The target was the ribosomal silencing factor RsfS from Bacillota: MDKENYLEIAQIAVKAIDSKRGDDIEVIKVSDITVLTDYFVIATANSNTQLKAIADEVEYKLSEAGYEPHHIEGERSEWVCLDYAGCVIHILLKQQRGFYQIERLWEDGEKINIDDIIVKE

The starting design was a 70-residue minibinder: QRKKLEKLYDKFEKFFKKIVKKAKKKDPKLYRRLLNFRRLAEKFVKNGMGYYTFKIYFDTFYENDFKPFQ

Structure prediction before any mutation:
């Protein structure tokens, strides 16, 4: 499978999240520690309304690029998981991200530098 | 979806109990990852949501950690 496609999915997701002012965006490469997925994208939303807007924009931009999700969980909740197989995207309210701390599960993964992708303050 | 979460947690706990003591002695990185995952799994069950996400992480744990270690 094309690992370049999953990195592209992660990069599109980051740009979409940033365009909707998502915070604390991290991309973690986990292909060296699991065969089930290659990338996790994790971001913070500050309200349910913003979380929905971010998730919708991610899905819209990925669909424009020709990528459809395998599954989406939590569209109306405080945590949305968008599963694009080799790239799993998590958008959580700030309180929920602090509660779950899901990035700790992947602390041995490689954090991908996304400074070049994030162009808005 | 709470019933599915509890069933998956019970399956995880069974595997966790089989390997945790050996991991503590022989593989500190695995042991730390097991503790982190148990903490996360407990939170999924406590909140009663996120079954699909829990399942993704459980499948990762099972394939990467449990099967190779036992």
């Amino acid at each position: 499978m094309d690992k370049e496609n999953y990195l592209e999915i992660a990069q599109i997701a980051v740009k979409a999240i940033d365009s909707k002012r998502g915070d604390d965006i991290e991309v973690i490469k986990v292909s060296d520690i699991t065969v089930l997925t290659d990338y996790f994208v994790i971001a913070t939303a500050n309200s349910n309304t913003q979380l929905k807007a971010i998730a919708d924009e991610v899905e819209y931009k990925l669909s424009e690029a020709g990528y459809e999700p395998h599954h989406i969980e939590g569209e109306r909740s405080e945590w949305v998981c968008l599963d694009y197989a080799g790239c799993v995207i998590h958008i959580l309210l700030k309180q929920q991200r602090g509660f779950y701390q899901i990035e700790r599960l992947w602390e041995d993964g490689e954090k991908i530098n996304i400074d070049d992708i994030i162009v808005k303050e | 979806q709470r019933k599915k979460l509890e069933k998956l947690y019970d399956k995880f706990e069974k595997f966790f109990k089989k390997i945790v003591k050996k991991a503590k002695k022989k593989d500190p990185k695995l042991y730390r990852r097991l503790l982190n995952f148990r903490r996360l799994a407990e939170k999924f069950v406590k909140n009663g949501m996120g079954y699909y996400t829990f399942k993704i992480y459980f499948d990762t744990f099972y394939e990467n950690d449990f099967k190779p270690f036992q």

The site on RsfS combined a strand surface (including Phe40, Glu73, Trp79, Asp83 and His90), a largely hydrophobic helical stretch from Phe99 to Trp106, the acidic Glu107 and Asp108, and a loop from Ile33 to Leu36. The binder met it mainly through helices 2 and 3. All structures and outcomes here were computed rather than measured, and real binding may differ.

The predicted outcome of F37V, G50R and Y52V was a loss of binding relative to the start. Binder Tyr52 had hydrogen-bonded to target Asp83, which valine could not do. Val37 still touched target Leu105, and Arg50 added contacts with target Glu73 and Trp79, so the missing tyrosine was a plausible, though not isolated, cause.

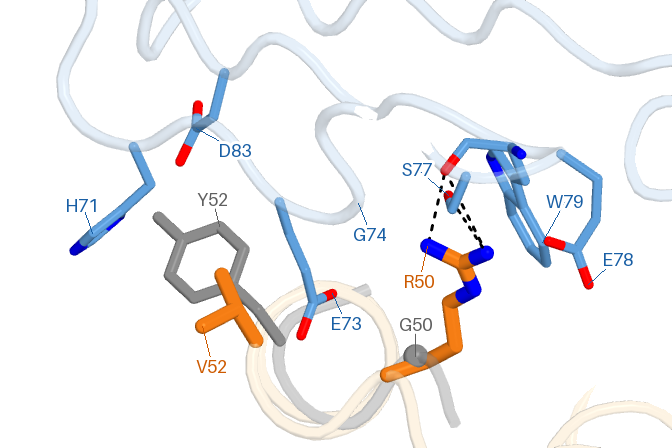
Y52V and G50R near target His71, Glu73, Trp79 and Asp83, with old side chains gray, new ones orange and target residues blue. These views use one predicted model apiece and draw its polar contacts as dashes; the text follows the consensus of the predictions, so the two can differ.

With Y57L, T60Q and N64S, predicted binding was about unchanged, and the start remained the running best. Leu57 kept the contact with target Leu105 but gave up Phe40, Trp106 and a hydrogen bond to His90. Ser64 lost a bond to target Ile33, while the Gln60 backbone gained one to target Thr34, perhaps compensating in part.

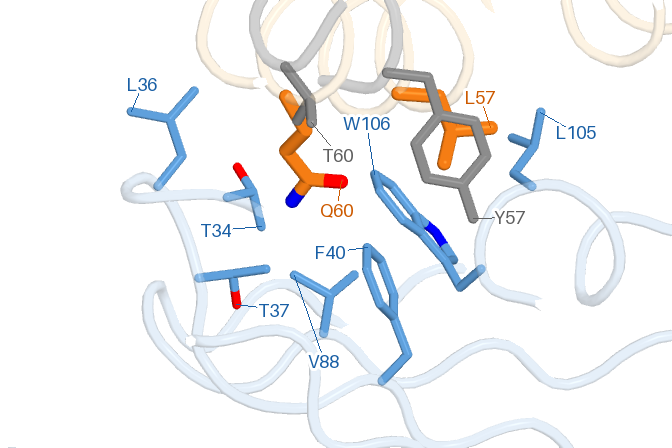
Y57L and T60Q beside target Thr34, Leu36, Phe40, Leu105 and Trp106.

L40R with Y52T was a probable impairment. Binder Leu40 had rested against target Tyr100 and Ile102, a greasy setting for a charge, and threonine lacks the reach of Tyr52. The variant could not be placed reliably on the target, so these reasons remained conjecture.

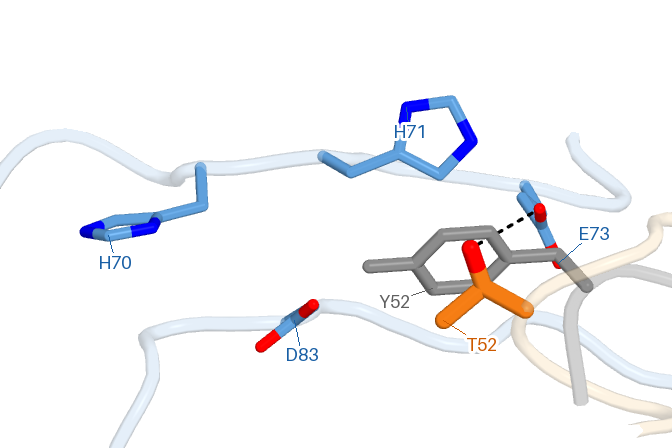
Y52T with target His70, His71, Glu73 and Asp83.

With N36R and T60S, affinity was expected to increase, and this variant became the running best. Binder Asn36 had hydrogen-bonded to target Arg104. The longer Arg36 lay along target Arg104 and Leu105 and formed a salt bridge with Glu107, which may have outweighed the nearby like charge. Ser60 kept only target Leu36 of threonine's partners.

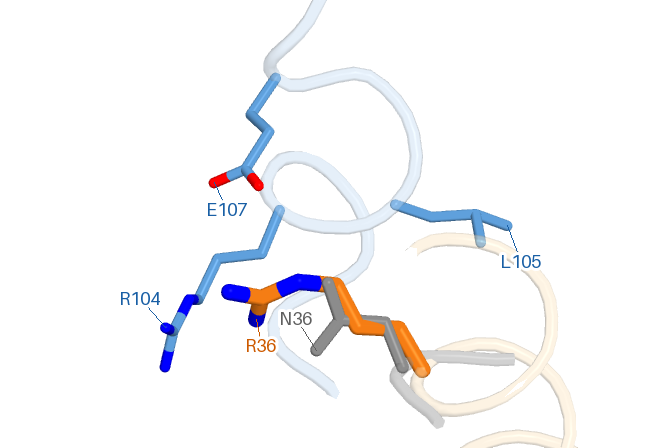
N36R beside target Arg104, Leu105 and Glu107.

The modelled outcome of K43F and S60I was a loss. Phe43 reached target Trp79 but gave up lysine's hydrogen bond to the Phe99 backbone. Ile60 added contacts with target Phe40 and Trp106, yet binder Arg33 and Arg36 lost their salt bridges. Extra hydrophobic contact apparently did not repay the polar losses.

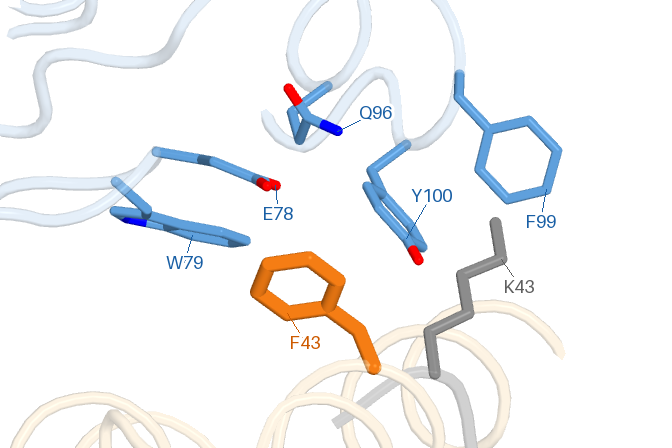
K43F among target Trp79, Phe99 and Tyr100.

For K29N and R36W, computed binding was about level with the running best, which was retained. Trp36 still covered target Arg104 and Leu105 but could not form the salt bridge to Glu107. Binder Arg32 gained one with target Asp108, possibly offsetting this, while position 29 stayed marginal.

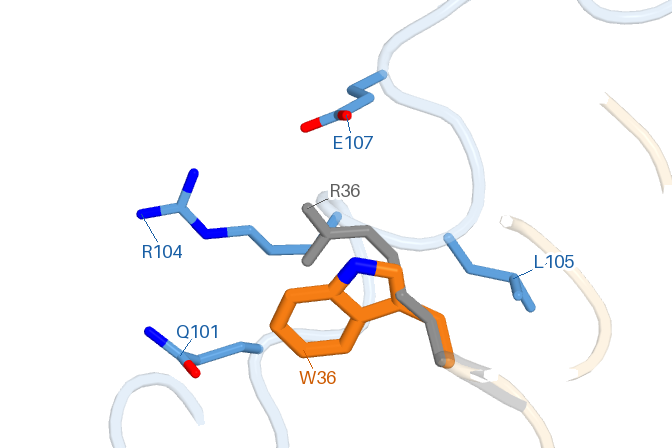
R36W near target Arg104, Leu105 and Glu107.

Y52H with E63K probably impaired binding, according to the prediction. His52 preserved tyrosine's hydrogen bonds, but its smaller ring no longer pressed against target Asp83. Binder Glu63 had only grazed target Val35, and Lys63 found no steady partner. Either the reduced packing or the charge reversal could have been responsible.

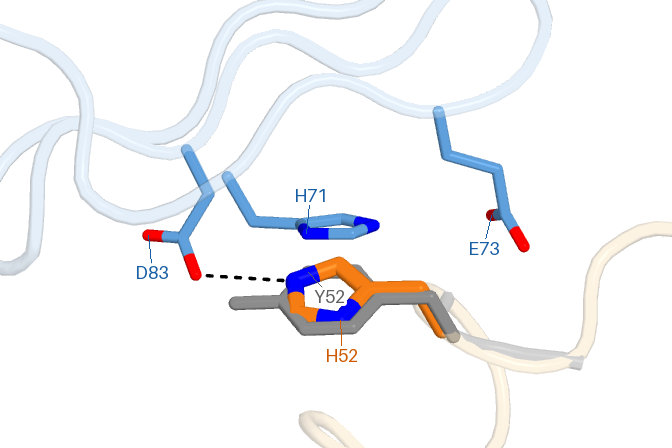
Y52H with target His71, Glu73 and Asp83.

With R39E, S60A and N64A, affinity was expected to rise greatly, and all three were carried forward. The substituted residues' contacts explained little: position 39 had no steady partner before or after, and the alanines touched target Leu36 and Val35 as their predecessors had. Elsewhere, binder Arg33 gained a hydrogen bond to the target Ile33 backbone, Phe61 met target Trp106, and Asp65 bonded to target Thr34. Small side chains may have let the binder settle against the loop, and Glu39 may have eased repulsion near target Arg104.

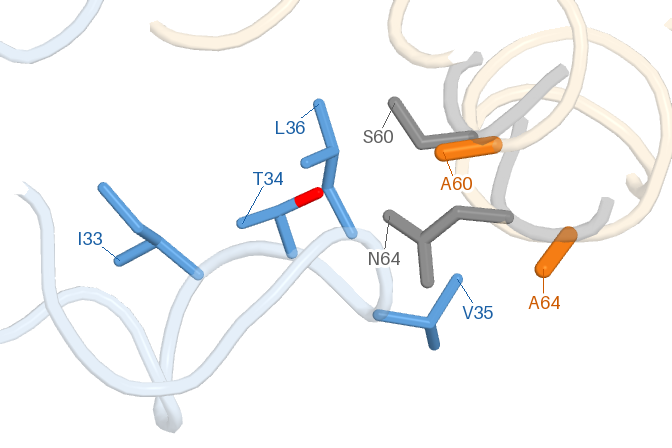
S60A and N64A beside target Ile33, Thr34, Val35 and Leu36.

The predicted outcome of R32N and Y57F was a large loss. Binder Arg32 had formed salt bridges with target Glu107 and Asp108, and Asn32 held neither. Phe57 remained among the target's hydrophobic residues but lacked the hydroxyl to bond with His90. The two costs could not be separated.

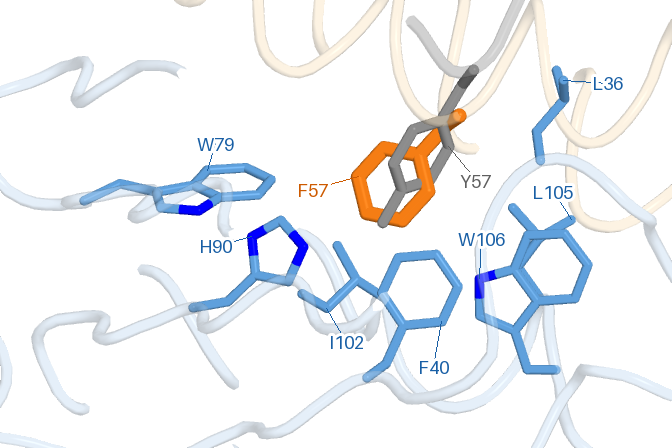
Y57F among target Phe40, Trp79, His90, Leu105 and Trp106.

For Y57H and D59N, modelled binding was much weaker than in the running best. His57 hydrogen-bonded to target His90 and Trp106 but lost tyrosine's contacts with Leu36 and Leu105. Binder Arg33 also let go of target Ile33, whereas Asn59 merely brushed target Leu36.

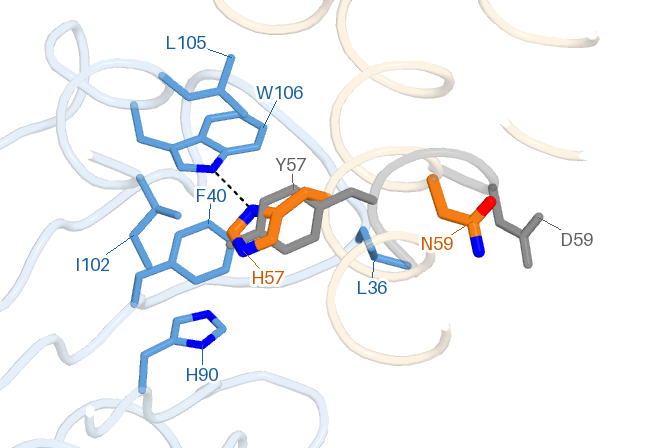
Y57H and D59N near target Leu36, Phe40, His90 and Trp106.

K46E with Y57H was a severe impairment in the prediction. Binder position 46 went from no steady contact to scarcely reaching target Phe99. His57 again missed target Leu36 and Leu105, suggesting that an added hydrogen bond did not make a polar ring suit this hydrophobic patch.

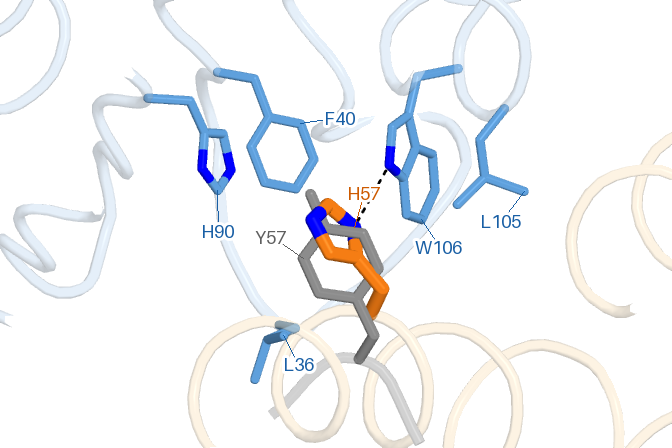
Y57H with target Leu36, Phe40, His90, Leu105 and Trp106.

With R38K, K46E and Y57H, affinity was expected to fall sharply. Binder positions 38 and 46 made no lasting contact before or after. That pointed toward His57, which showed the same packing losses, accompanied by Arg33 withdrawing from target Ile33 and Leu105.

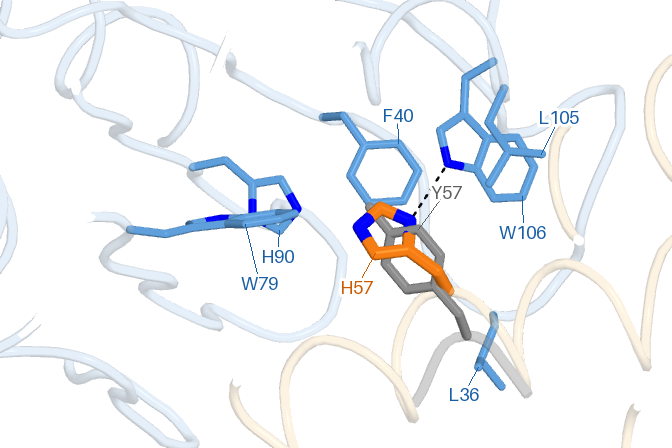
Y57H amid target Leu36, Phe40, Trp79, His90 and Trp106.

The computed outcome of N47T, I56L and Y57H was a large loss. Thr47 preserved the hydrogen bond to target Tyr100, and Leu56 engaged target Phe40, Asp83 and Val88 where isoleucine had made little contact. This did not rescue a variant carrying His57, and binder Arg33 and Phe61 both left target Trp106.

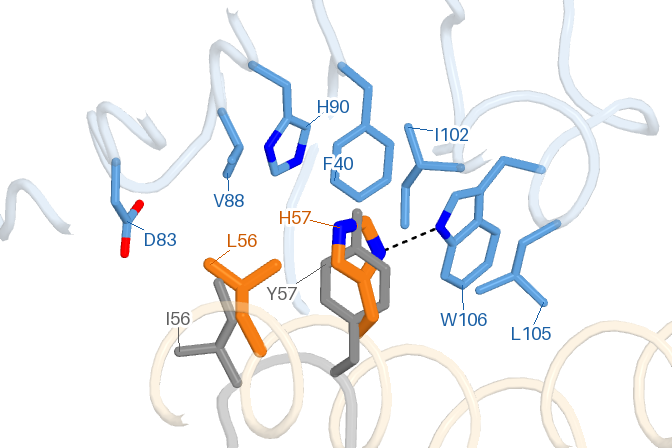
Y57H and I56L near target Phe40, Asp83, Val88, His90 and Trp106.

For M49D and A60S, predicted binding weakened relative to the running best. Binder Met49 had lain against target Trp79 and Tyr100, aromatic surfaces that the short, charged aspartate abandoned. Ser60 still touched target Leu36, but binder Phe61 lost target Trp106 and Asp65 lost its bond to target Thr34, so either substitution may have contributed.

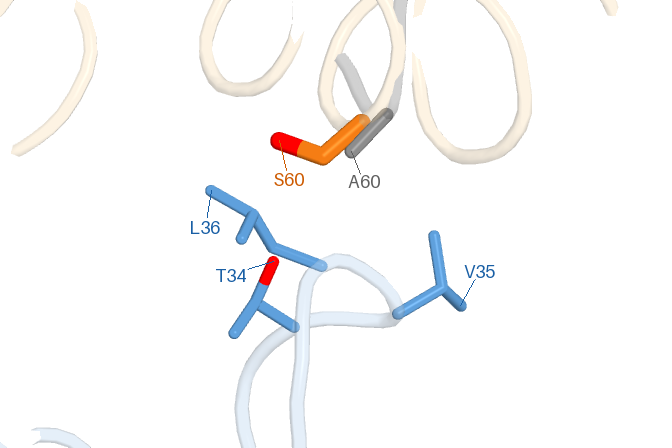
A60S beside target Thr34, Val35 and Leu36.

N47T with Y57H was modelled as a major impairment. Thr47 again kept asparagine's bond to target Tyr100, while His57 lacked target Leu36 and Leu105. Histidine was never tried alone, but its poor showing with different partners made it the likeliest cause.

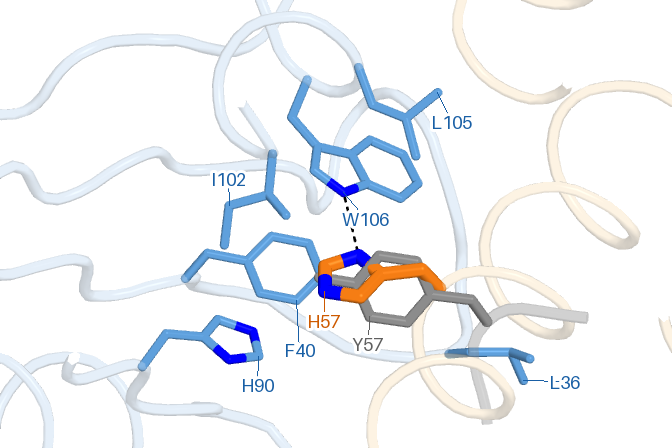
Y57H surrounded by target Leu36, Phe40, His90, Ile102, Leu105 and Trp106.

With R32I and F44M, affinity was expected to decrease. Ile32 forfeited the salt bridges to target Glu107 and Asp108, and Met44 retained target Trp79 but not Tyr100. Both charge pairing and aromatic packing may have mattered.

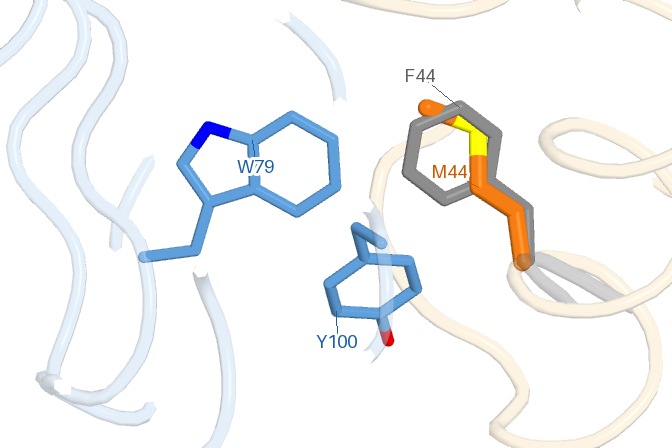
F44M next to target Trp79 and Tyr100.

The predicted outcome of R33K and I56V was a large loss. Binder Arg33 had linked the target's Ile33 backbone, Leu105, Trp106 and Asp108, whereas Lys33 only skimmed Ile33 and Leu105. Val56 made firmer contact with target Leu36. The likelier culprit was lysine, which keeps arginine's charge but lacks its flat group of hydrogen-bond donors.

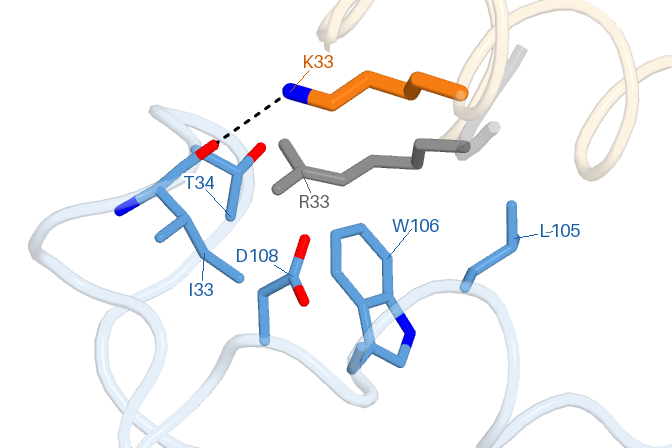
R33K with target Ile33, Thr34, Leu105, Trp106 and Asp108.

For N47T, A60S and F61V, computed binding was far weaker than in the running best. Thr47 and Ser60 kept the earlier partners, but Val61 fell short of target Trp106, which phenylalanine had reached. Binder Arg33 also lost its salt bridge and Asp65 its bond to target Thr34, suggesting a wider loosening.

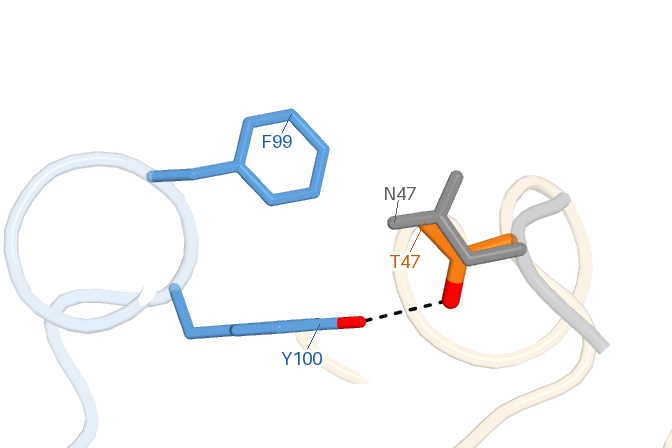
N47T beside target Phe99 and Tyr100.

The best design overall carried N36R, R39E, T60A and N64A, and was predicted to bind far better than the start, with a confidently modelled interface: QRKKLEKLYDKFEKFFKKIVKKAKKKDPKLYRRLLRFRELAEKFVKNGMGYYTFKIYFDAFYEADFKPFQ

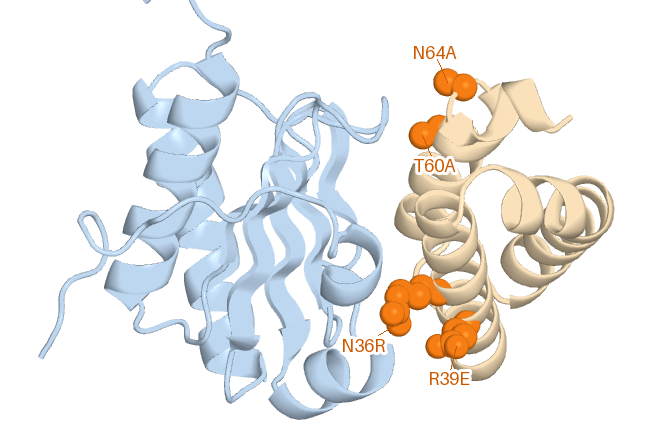
The final complex, with the target pale blue, the binder pale orange and the side chains that differ from the start as orange spheres.

The predictions favored arginines at binder positions 32, 33 and 36, facing target Glu107 and Asp108, although tryptophan was tolerated at 36. They favored hydrophobic Leu40, Phe44 and Met49 against target Trp79 and Tyr100, with Lys43 bonding to the target Phe99 backbone. On helix 3 they favored large aromatics: Tyr52 at target Asp83, Tyr57 in the hydrophobic patch beside target His90, and Phe61 on target Trp106. Alanines at 60 and 64, facing the target loop, were favored as a set with Glu39.

The changes to avoid, judged from combined substitutions, were histidine at binder position 57 (where nonpolar leucine was tolerated in an earlier background), lysine at 33, uncharged residues at 32, smaller side chains at 52 or 61, and charges at 40 or 49.